Engineering an antibody Fv against a polyhydroxyalkanoic acid system protein

A phenylalanine on a loop marks the site of interest on this target, a polyhydroxyalkanoic acid system protein from Hyphomicrobiales. Both chains of the starting antibody Fv meet its ring. All structures and effects described here come from a computer model's assessment of the interface, and none has been measured.

Target sequence: MAKPVTITVSHELGREQALQRVRDRFDQVEKALGMGVRLDKQWNGDQLNFSAGAFGQTVTGTVDVSETDMTIVLMLPTLLAGMAGKLSETLGKQSRLLLSKE

Starting Fv: VH: QVQLQQSGPELEKPGASVKISCKASGYTFTDYGMNWVKQSHGKSLEWIGLIAPDTGSTSYNQKFRGKATLTVDKSSSTAYMDLLSLTSEDSAVYFCARFNYAQGFMDYWGSGTPVTVSS VL: DIELTQSPAIMSASPGEKVTMTCSASSSVYYKHWYQQKSGTSPKRWIYDTSNLASGVPGRFSGSGSGNSYSLTISSVEAEDDATYYCQQIRFSVFTFGSGTKVEIK

Computed backbone of the complex, before any changes:
């Protein structure tokens, strides 16, 4: 029982640079989210699969990168469904910081 | 109605351990989280940790890792906190507080369990 | 690294006065809450998610704020408001309480 939450963030890096940015810096996004337990992170080709703890529940997700966008899909446990809006907002902000041209 | 009944006051010596209980009633125990909070001598509140009764999964304040252990017994709708290796700094009132996942809020609190660690 | 600054630590007020206390976080948070605690009792749910009054909270209380700063206001204090008020912020698995604002009604 899980609710999908999709966050799409545009970028100007191109696929290869954006993908490298995710490989290098995704731990910073996880840290900024303040997750209590880092459960697992695994690359399946160019897709990142991860799981993390929130409020004693397990949240899983995937990250995909294209030439113009990064897409994060989270699977929220039913008990956390009420957090979807706040979570989308926070994760989107951190992802924009990750992908900024600097 | 929602009630969180905590075990009574504890008087312990340094180095001892104590187990505090919090029995929940008036709601479905596994639909809500359970937090534990420390209050030293009527002062600031410190979050100790949260346990999800449905899975037994825990999240701790780093300060309390190794000091506190949270467990539940689903059959009795009871949450427990073990405090290890007591010192005088552990003297405080300890509260359990139900976590409403939808509101992100500690909406009902137990009456508190005083723990006194004698010199 | 989230720091939560609550001020003032203590305030005195006469019945009918307006009082405001504040809480500032060092970074963005998911939830901003307030609890009331009277001497010798447990904390009580008071204001949740910035501005929602919990059941039974008098209408003279309000909460407001945006970003990293939020406040609790009592429009016209009454004797029963003599208590300590704690702010709280929550970010996923990290719960932080403010140090409290003790309101003394004279």
């Amino acid at each position: 029982m899980a609710k999908p939450v999709t966050i799409t963030v545009s970028h100007e890096l191109g696929r290869e640079q954006a993908l490298q940015r995710v490989r290098d810096r995704f731990d910073q996004v996880e840290k900024a989210l303040g997750m209590g337990v880092r459960l697992d992170k695994q690359w399946n080709g160019d897709q990142l699969n991860f799981s993390a703890g929130a409020f004693g529940q397990t949240v899983t997700g995937t990250v995909d990168v294209s030439e113009t966008d990064m897409t994060i899909v989270l699977m929220l446990p039913t008990l956390l469904a009420g957090m979807a809006g706040k979570l989308s907002e926070t994760l989107g902000k951190q992802s924009r910081l990750l992908l900024s041209k600097e | 109605q929602v009630q969180l009944q905590q075990s009574g006051p504890e008087l312990e010596k340094p180095g001892a351990s104590v187990k505090i209980s919090c029995k929940a009633s008036g709601y479905t125990f596994t639909d809500y989280g359970m937090n534990w909070v420390k209050q030293s001598h009527g002062k600031s509140l410190e979050w100790i940790g949260l346990i999800a009764p449905d899975t037994g999964s825990t999240s701790y304040n780093q300060k309390f890792r190794g000091k506190a252990t949270l467990t539940v017994d689903k059959s009795s709708s009871t949450a427990y906190m073990d405090l290890l290796s007591l010192t005088s700094e552990d003297s405080a009132v300890y509260f359990c507080a139900r976590f409403n996942y939808a509101q992100g809020f500690m909406d009902y609190w137990g009456s508190g369990t005083p723990v006194t660690v004698s010199s | 690294d989230i720091e939560l600054t609550q001020s003032p630590a203590i305030m005195s007020a006469s019945p009918g006065e307006k009082v405001t206390m504040t809480c500032s976080a060092s970074s963005s948070v998911y939830y901003k809450h307030w609890y009331q605690q009277k001497s010798g009792t447990s904390p009580k749910r008071w204001i949740y998610d910035t501005s929602n009054l919990a059941s039974g909270v008098p209408g003279r209380f309000s909460g407001s704020g945006s970003g990293n700063s939020y406040s609790l206001t009592i429009s016209s204090v009454e004797a029963e408001d003599d208590a300590t008020y704690y702010c709280q912020q929550i970010r996923f698995s990290v719960f932080t309480f403010g140090s409290g604002t003790k309101v003394e009604i004279k």

Residues are numbered sequentially along each chain. Initially, target Phe55 is surrounded by heavy-chain Leu50, Phe99 and Tyr101 and light-chain Ile90 and Phe95. Each candidate is made from, and compared with, the best design so far, called the parent.

Candidate 1. Light-chain Val29→Asn in CDR-L1, with light-chain Ile90→Val in CDR-L3, is predicted to be advantageous. Val29 has no stable partner, whereas Asn29 grazes target Glu89. Val90, one carbon smaller than isoleucine, still rests against target Phe55, while light-chain Tyr30 loses its packing with target Leu87. These contacts do not readily explain the gain. Both mutations are carried forward.

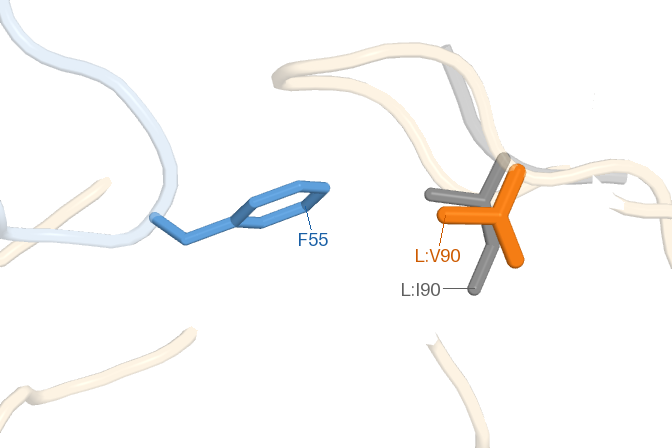
Light-chain Ile90→Val beside target Phe55, with the old side chain gray, the new one orange and the target blue. Only one of the repeated predictions is pictured each time, with dashes for its possible hydrogen bonds; the description keeps to bonds found in a majority of the models.

Candidate 2. With heavy-chain Asp54→Glu in CDR-H2 and light-chain Asn29→Arg, predicted binding is much weaker. In the parent, Asp54 hydrogen-bonds to target Gln57 and Asn29 lies at the rim of the interface. Both replacements are longer and may fit poorly, but the complex is too uncertain to show their contacts. The parent stands.

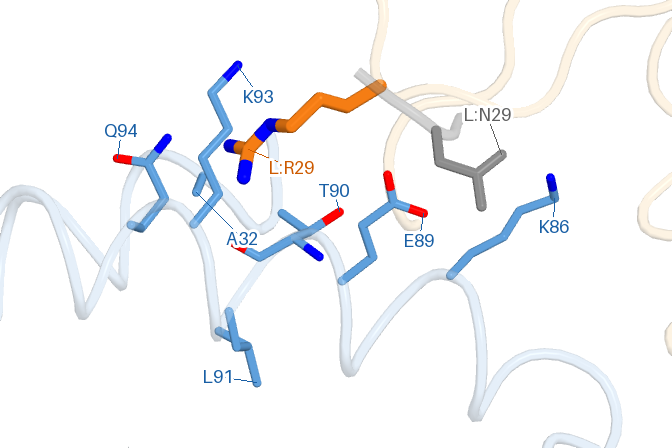
Light-chain Asn29→Arg overlaid on the parent's pose, near target Lys86, Glu89, Thr90 and Lys93.

Candidate 3. Heavy-chain Asp54→Tyr alone is expected to hurt greatly and is discarded. No reliable binding geometry emerges. A plausible inference is that a bulky ring cannot stand in for the short polar group that meets target Gln57.

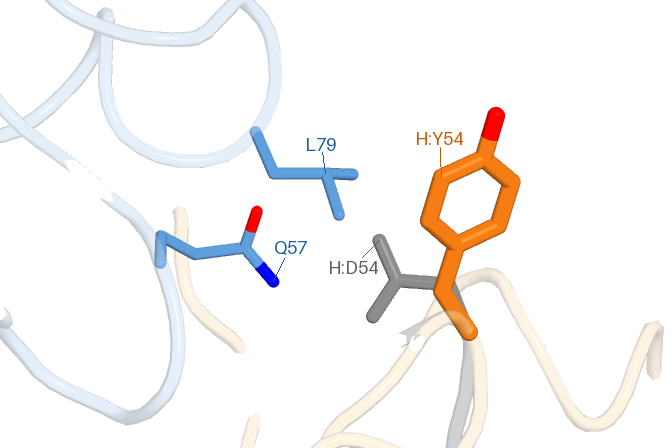
Heavy-chain Asp54→Tyr overlaid on the parent's pose, with target Gln57 and Leu79.

Candidate 4. Light-chain Asp49→Leu in CDR-L2 is predicted to be severely damaging. Aspartate forms a salt bridge with target Lys86. Leucine has a similar branched shape but no charge, so it probably leaves the lysine uncompensated, although the mutant cannot be placed with confidence. Asp49 stays.

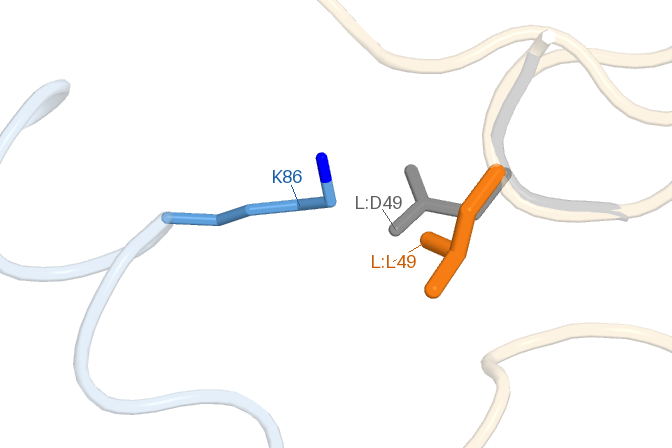
Light-chain Asp49→Leu overlaid on the parent's pose, facing target Lys86.

Candidate 5. Heavy-chain Asp54→Asn with light-chain Asn29→Ala is predicted to be tolerated, with little net change. The amide of Asn54 preserves the hydrogen bond to target Gln57, while Ala29 gives up the faint contact with target Glu89. Heavy-chain Tyr101 gains packing against Gln57, and both it and light-chain Ser93 gain hydrogen bonds to the backbone of target Phe55. The added contacts bring no overall benefit, and neither mutation is kept.

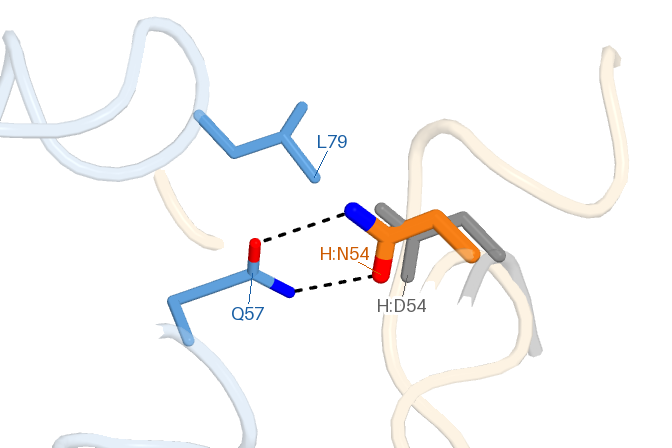
Heavy-chain Asp54→Asn beside target Gln57 and Leu79.

Candidate 6. The combination of heavy-chain Thr55→Ser in CDR-H2 and light-chain Val94→Leu in CDR-L3 underperforms in silico. Thr55 hydrogen-bonds to the backbone of target Gly56 and Val94 packs against target Met35, but their replacements only brush these partners. New packing between light-chain Tyr30 and target Lys86 does not compensate. Both mutations remove β-branching, which may help hold the loops in shape, and both are dropped.

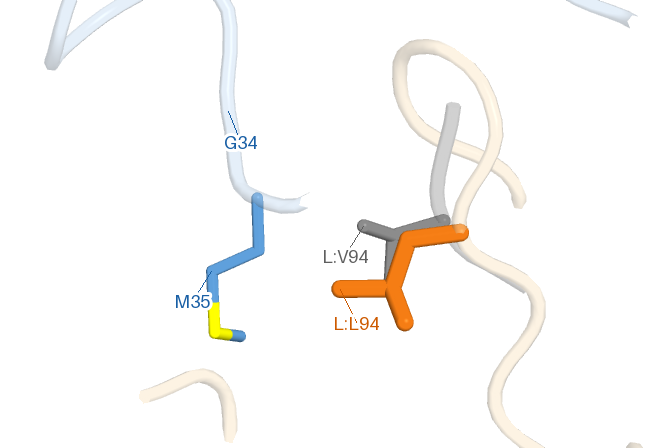
Light-chain Val94→Leu next to target Gly34 and Met35.

Candidate 7. Light-chain Asp49→Phe makes predicted binding far weaker and is rejected. The model finds no dependable arrangement for this complex. Like leucine, phenylalanine cannot form the salt bridge to target Lys86, which suggests that hydrophobic surface is a poor substitute for charge here.

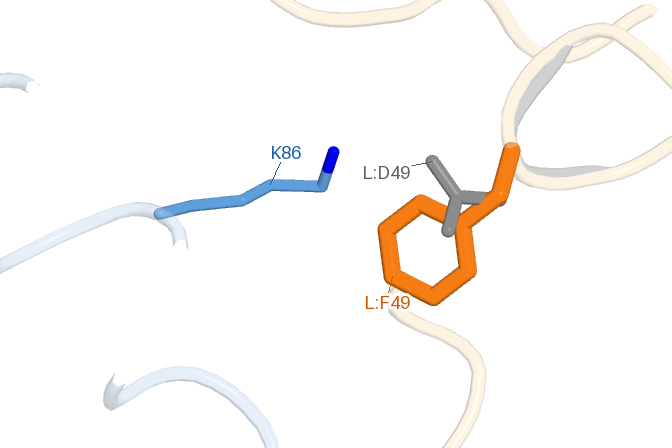
Light-chain Asp49→Phe superimposed on the parent's pose, with target Lys86.

Candidate 8. Heavy-chain Tyr101→Gln in CDR-H3 and light-chain Phe92→Tyr in CDR-L3 are together expected to hurt badly. Tyr101 covers target Phe55, Leu79 and Leu80 and hydrogen-bonds to Gln57, while Phe92 lies against target Leu33, Lys86, Leu87 and Thr90. Removing one ring and adding a hydroxyl to the other could each disturb nonpolar packing, but the new contacts are unresolved. The parent is retained.

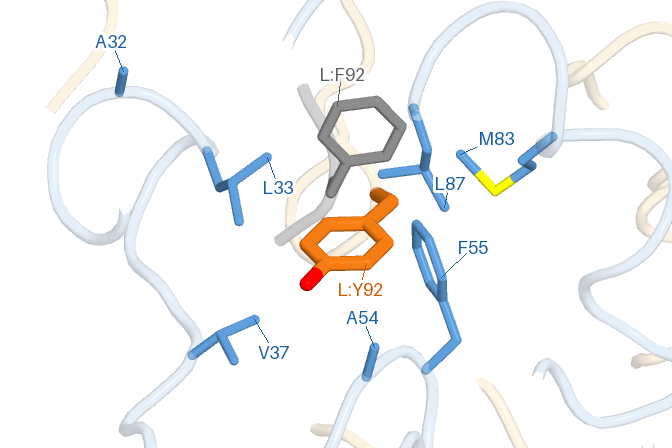
Light-chain Phe92→Tyr among target Leu33, Phe55, Met83 and Leu87.

Candidate 9. The CDR-L3 pair of light-chain Ser93→Gln and Phe95→Tyr is predicted to be highly damaging. Position 93 trades a hydrogen bond to the backbone of target Met35 for one to target Gly53, against which it also packs. The ring at 95 still meets target Phe55, yet heavy-chain Thr55 and Tyr101 lose their hydrogen bonds to target Gly56 and Gln57, respectively. A light-chain change thus appears to unsettle the heavy-chain side of the same target loop. Neither mutation advances.

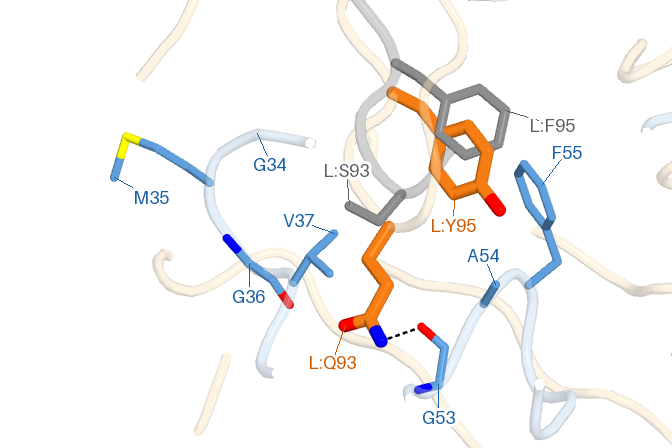
Light-chain Ser93→Gln and Phe95→Tyr with target Met35, Gly53 and Phe55.

Candidate 10. Heavy-chain Tyr101→Trp with light-chain Phe95→Ile underperforms by a wide margin in silico and is set aside. Both original rings touch target Phe55. Enlarging one and replacing the other with a branched aliphatic group may distort the pocket around it, though there is no trustworthy structure to confirm this.

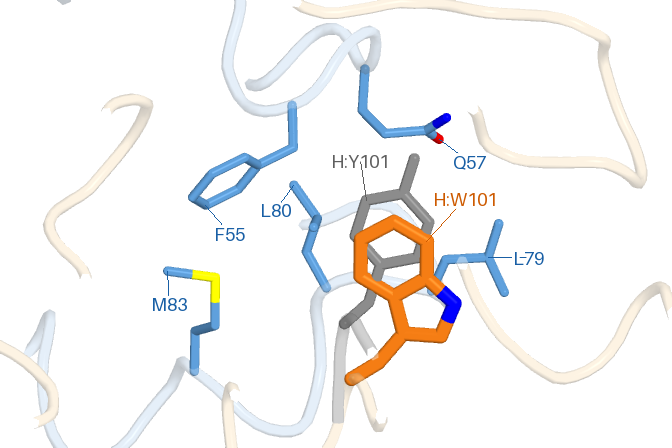
Heavy-chain Tyr101→Trp near target Phe55, Gln57, Leu79 and Leu80.

Candidate 11. For heavy-chain Leu50→Ile and Asp54→Ser, both in CDR-H2, predicted binding is weaker. Ile50 maintains the packing with target Phe55, but Ser54 scarcely reaches target Gln57 and the hydrogen bond disappears. Serine may be too short, although the altered branching at 50 could also contribute. The parent is unchanged.

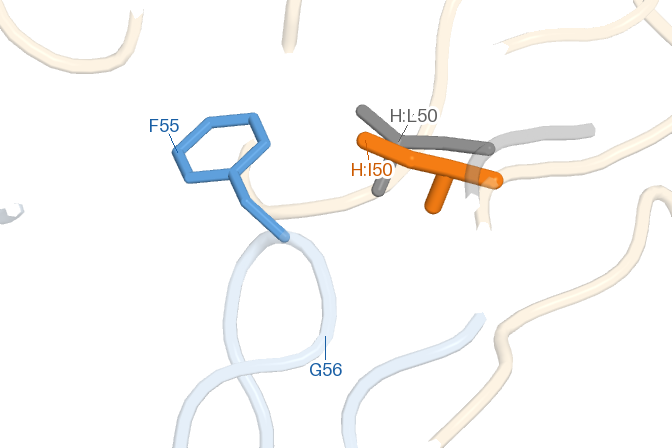
Heavy-chain Leu50→Ile beside target Phe55 and Gly56.

Candidate 12. Light-chain Tyr30→Phe in CDR-L1 and Phe92→Pro in CDR-L3 are jointly expected to help. In the parent, Tyr30 only skims the target, and Phe92 covers target Leu33, Lys86, Leu87 and Thr90. Phe30 now takes over that patch, reaches target Phe55 and makes a backbone hydrogen bond with Lys86. Pro92 settles against target Leu33, Gly34, Met35, Ala54 and Phe55, with a main-chain hydrogen bond to the backbone of Phe55. Light-chain Arg91 and Ser93 gain bonds to the target backbone at Lys31 and Gly34, respectively, while heavy-chain Thr55 and Ser57 lose their contacts with target Gly56. Compact, rigid proline may both shape its loop and make room for the other ring, but neither mutation is tested alone. This candidate becomes the parent.

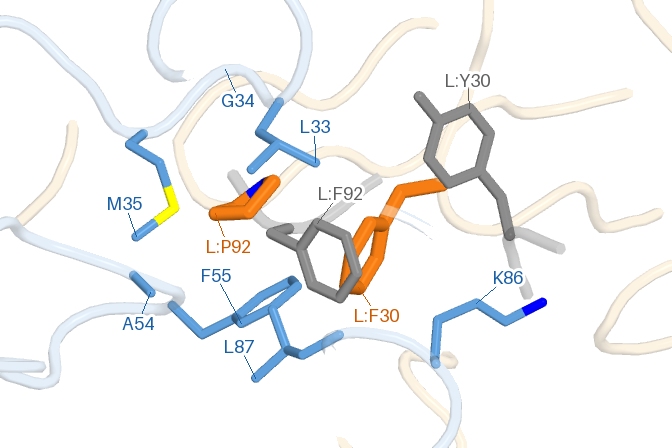
Light-chain Phe92→Pro and Tyr30→Phe with target Leu33, Gly34, Phe55, Lys86 and Leu87.

Candidate 13. Heavy-chain Asp54→Asn, now on its own, outperforms the parent in silico and is kept. The hydrogen bond to target Gln57 persists, heavy-chain Thr55 and Ser57 regain target Gly56, and heavy-chain Tyr101 adds a bond to the backbone of target Phe55. A neutral amide of aspartate's size may seat CDR-H2 better. The same mutation brings no net gain in candidate 5, so its benefit may depend on the remodelled light chain, or be masked there by Ala29.

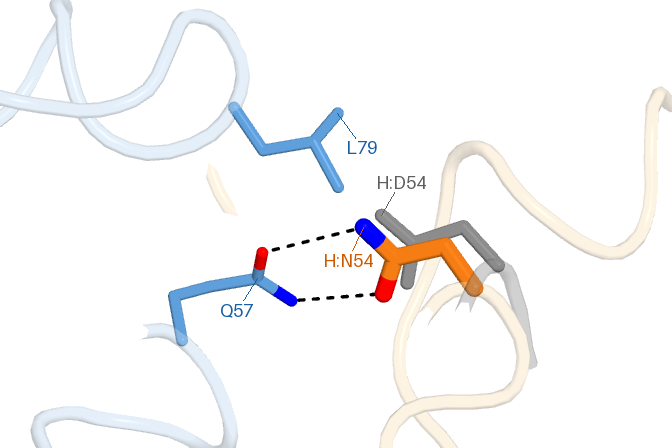
Heavy-chain Asp54→Asn with target Gln57 and Leu79.

Candidate 14. Light-chain Ser93→Gln is predicted to be tolerated, performing much like the parent. Glutamine keeps the hydrogen bond to the backbone of target Met35, adds others at Gly34 and Gly53, and packs against Met35 and Gly53. The cost of ordering a flexible side chain may offset these contacts. The result casts suspicion on Tyr95 in candidate 9, although the parents differ. Ser93 remains.

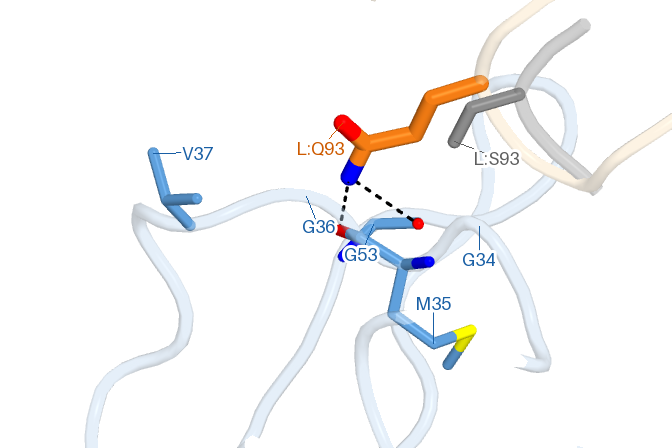
Light-chain Ser93→Gln near target Gly34, Met35 and Gly53.

Candidate 15. Light-chain Arg91→Leu and Phe95→Arg in CDR-L3 are predicted to be very damaging as a pair. Arg91 hydrogen-bonds to the backbone of target Lys31 and Ala32, which a leucine side chain cannot do. Arginine at 95 would bring a charge into the nonpolar surroundings of target Phe55. Either could explain the loss, but the modelled complex is unreliable. Both are discarded.

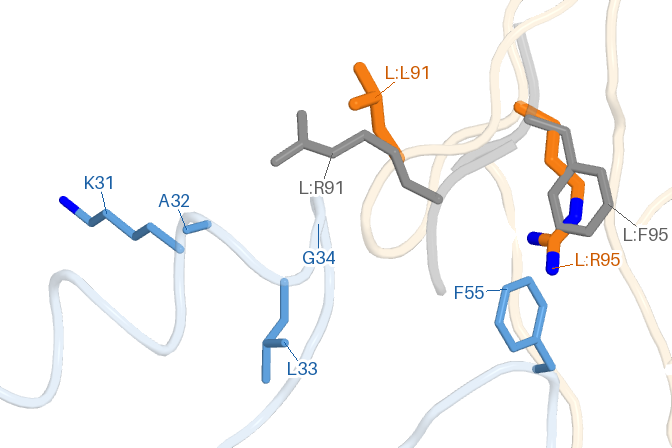
Light-chain Arg91→Leu and Phe95→Arg overlaid on the parent's pose, with target Lys31, Ala32 and Phe55.

Candidate 16. Heavy-chain Asn54→Thr with heavy-chain Tyr101→Asp is expected to hurt severely. Thr54 has no lasting contact with the target. Asp101 still meets target Leu79 and Leu80 and bonds to the backbone of Ala81 and Gly82, but gives up Phe55 and Gln57. Heavy-chain Ala52, Thr55 and Ser57 also release target Gly56. The new bonds seem a poor exchange for this hold on the central loop, and the parent stays.

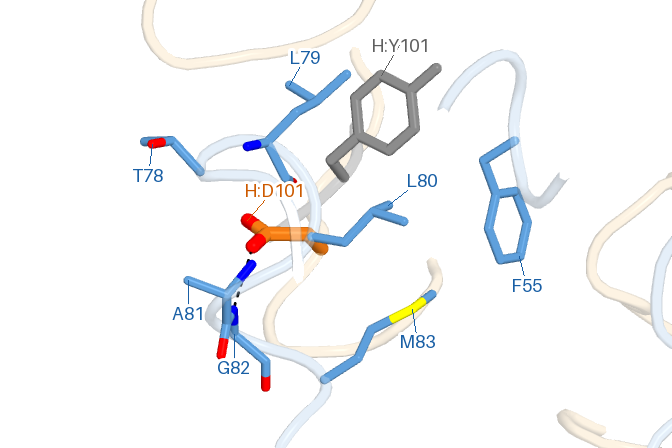
Heavy-chain Tyr101→Asp with target Phe55, Leu79, Leu80, Ala81 and Gly82.

Candidate 17. After light-chain Phe30→Pro and Asp49→Ser, predicted binding is far weaker. The Fv adopts a different pose, with Pro30 just grazing target Gly56 and Ser49 target Phe55. Both original residues engage target Lys86, one by packing and a backbone hydrogen bond, the other by a salt bridge. Removing them together probably frees that helix from the light chain. Neither mutation is retained.

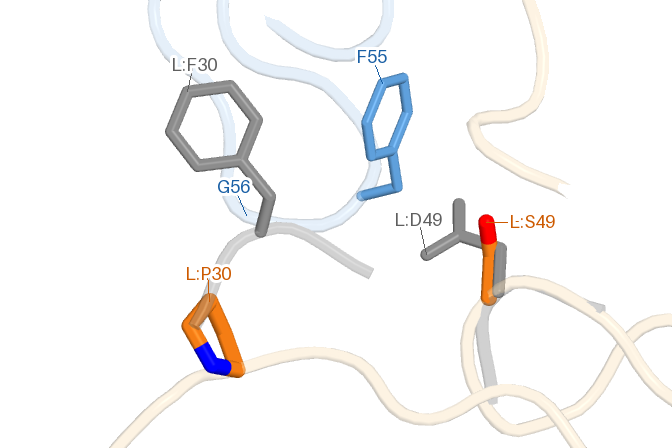
Light-chain Phe30→Pro and Asp49→Ser near target Phe55 and Gly56, with the parent overlaid on the new pose.

The best design overall is candidate 13, whose predicted binding is far stronger than that of the starting Fv. It carries heavy-chain Asp54→Asn and light-chain Val29→Asn, Tyr30→Phe, Ile90→Val and Phe92→Pro, and its interface is modelled with confidence.

Final Fv: VH: QVQLQQSGPELEKPGASVKISCKASGYTFTDYGMNWVKQSHGKSLEWIGLIAPNTGSTSYNQKFRGKATLTVDKSSSTAYMDLLSLTSEDSAVYFCARFNYAQGFMDYWGSGTPVTVSS VL: DIELTQSPAIMSASPGEKVTMTCSASSSNFYKHWYQQKSGTSPKRWIYDTSNLASGVPGRFSGSGSGNSYSLTISSVEAEDDATYYCQQVRPSVFTFGSGTKVEIK

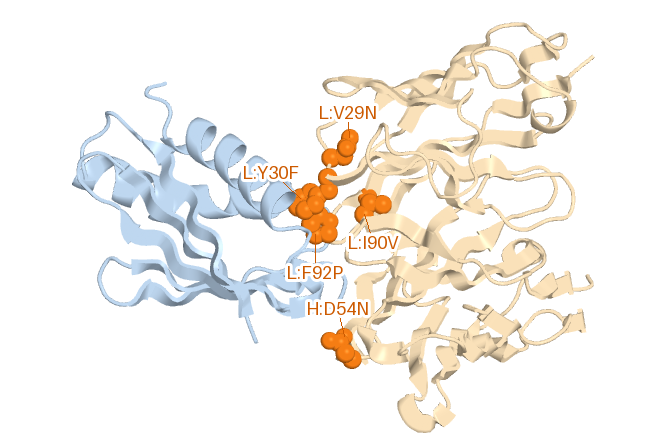
The final complex, with the target pale blue, the Fv pale orange and the side chains that differ from the start as orange spheres.

The predictions favor a nonpolar enclosure for target Phe55, built from heavy-chain Leu50, Phe99 and Tyr101 and light-chain Phe30, Val90, Pro92 and Phe95, with Phe30 and Pro92 supported as a pair. Around this core they favor well-matched polar groups: a carboxylate at light-chain 49 for target Lys86, and a short hydrogen-bonding side chain, preferably asparagine, at heavy-chain 54 for target Gln57. Heavy-chain Thr55 and light-chain Arg91 and Ser93 secure the target's backbone, with glutamine also tolerated at 93.

They most clearly disfavor hydrophobic residues at light-chain 49 and a bulky ring at heavy-chain 54. Every candidate that replaces heavy-chain Tyr101 or light-chain Phe95 also fares much worse in silico, though always with a second mutation present, so keeping both rings is the safer choice.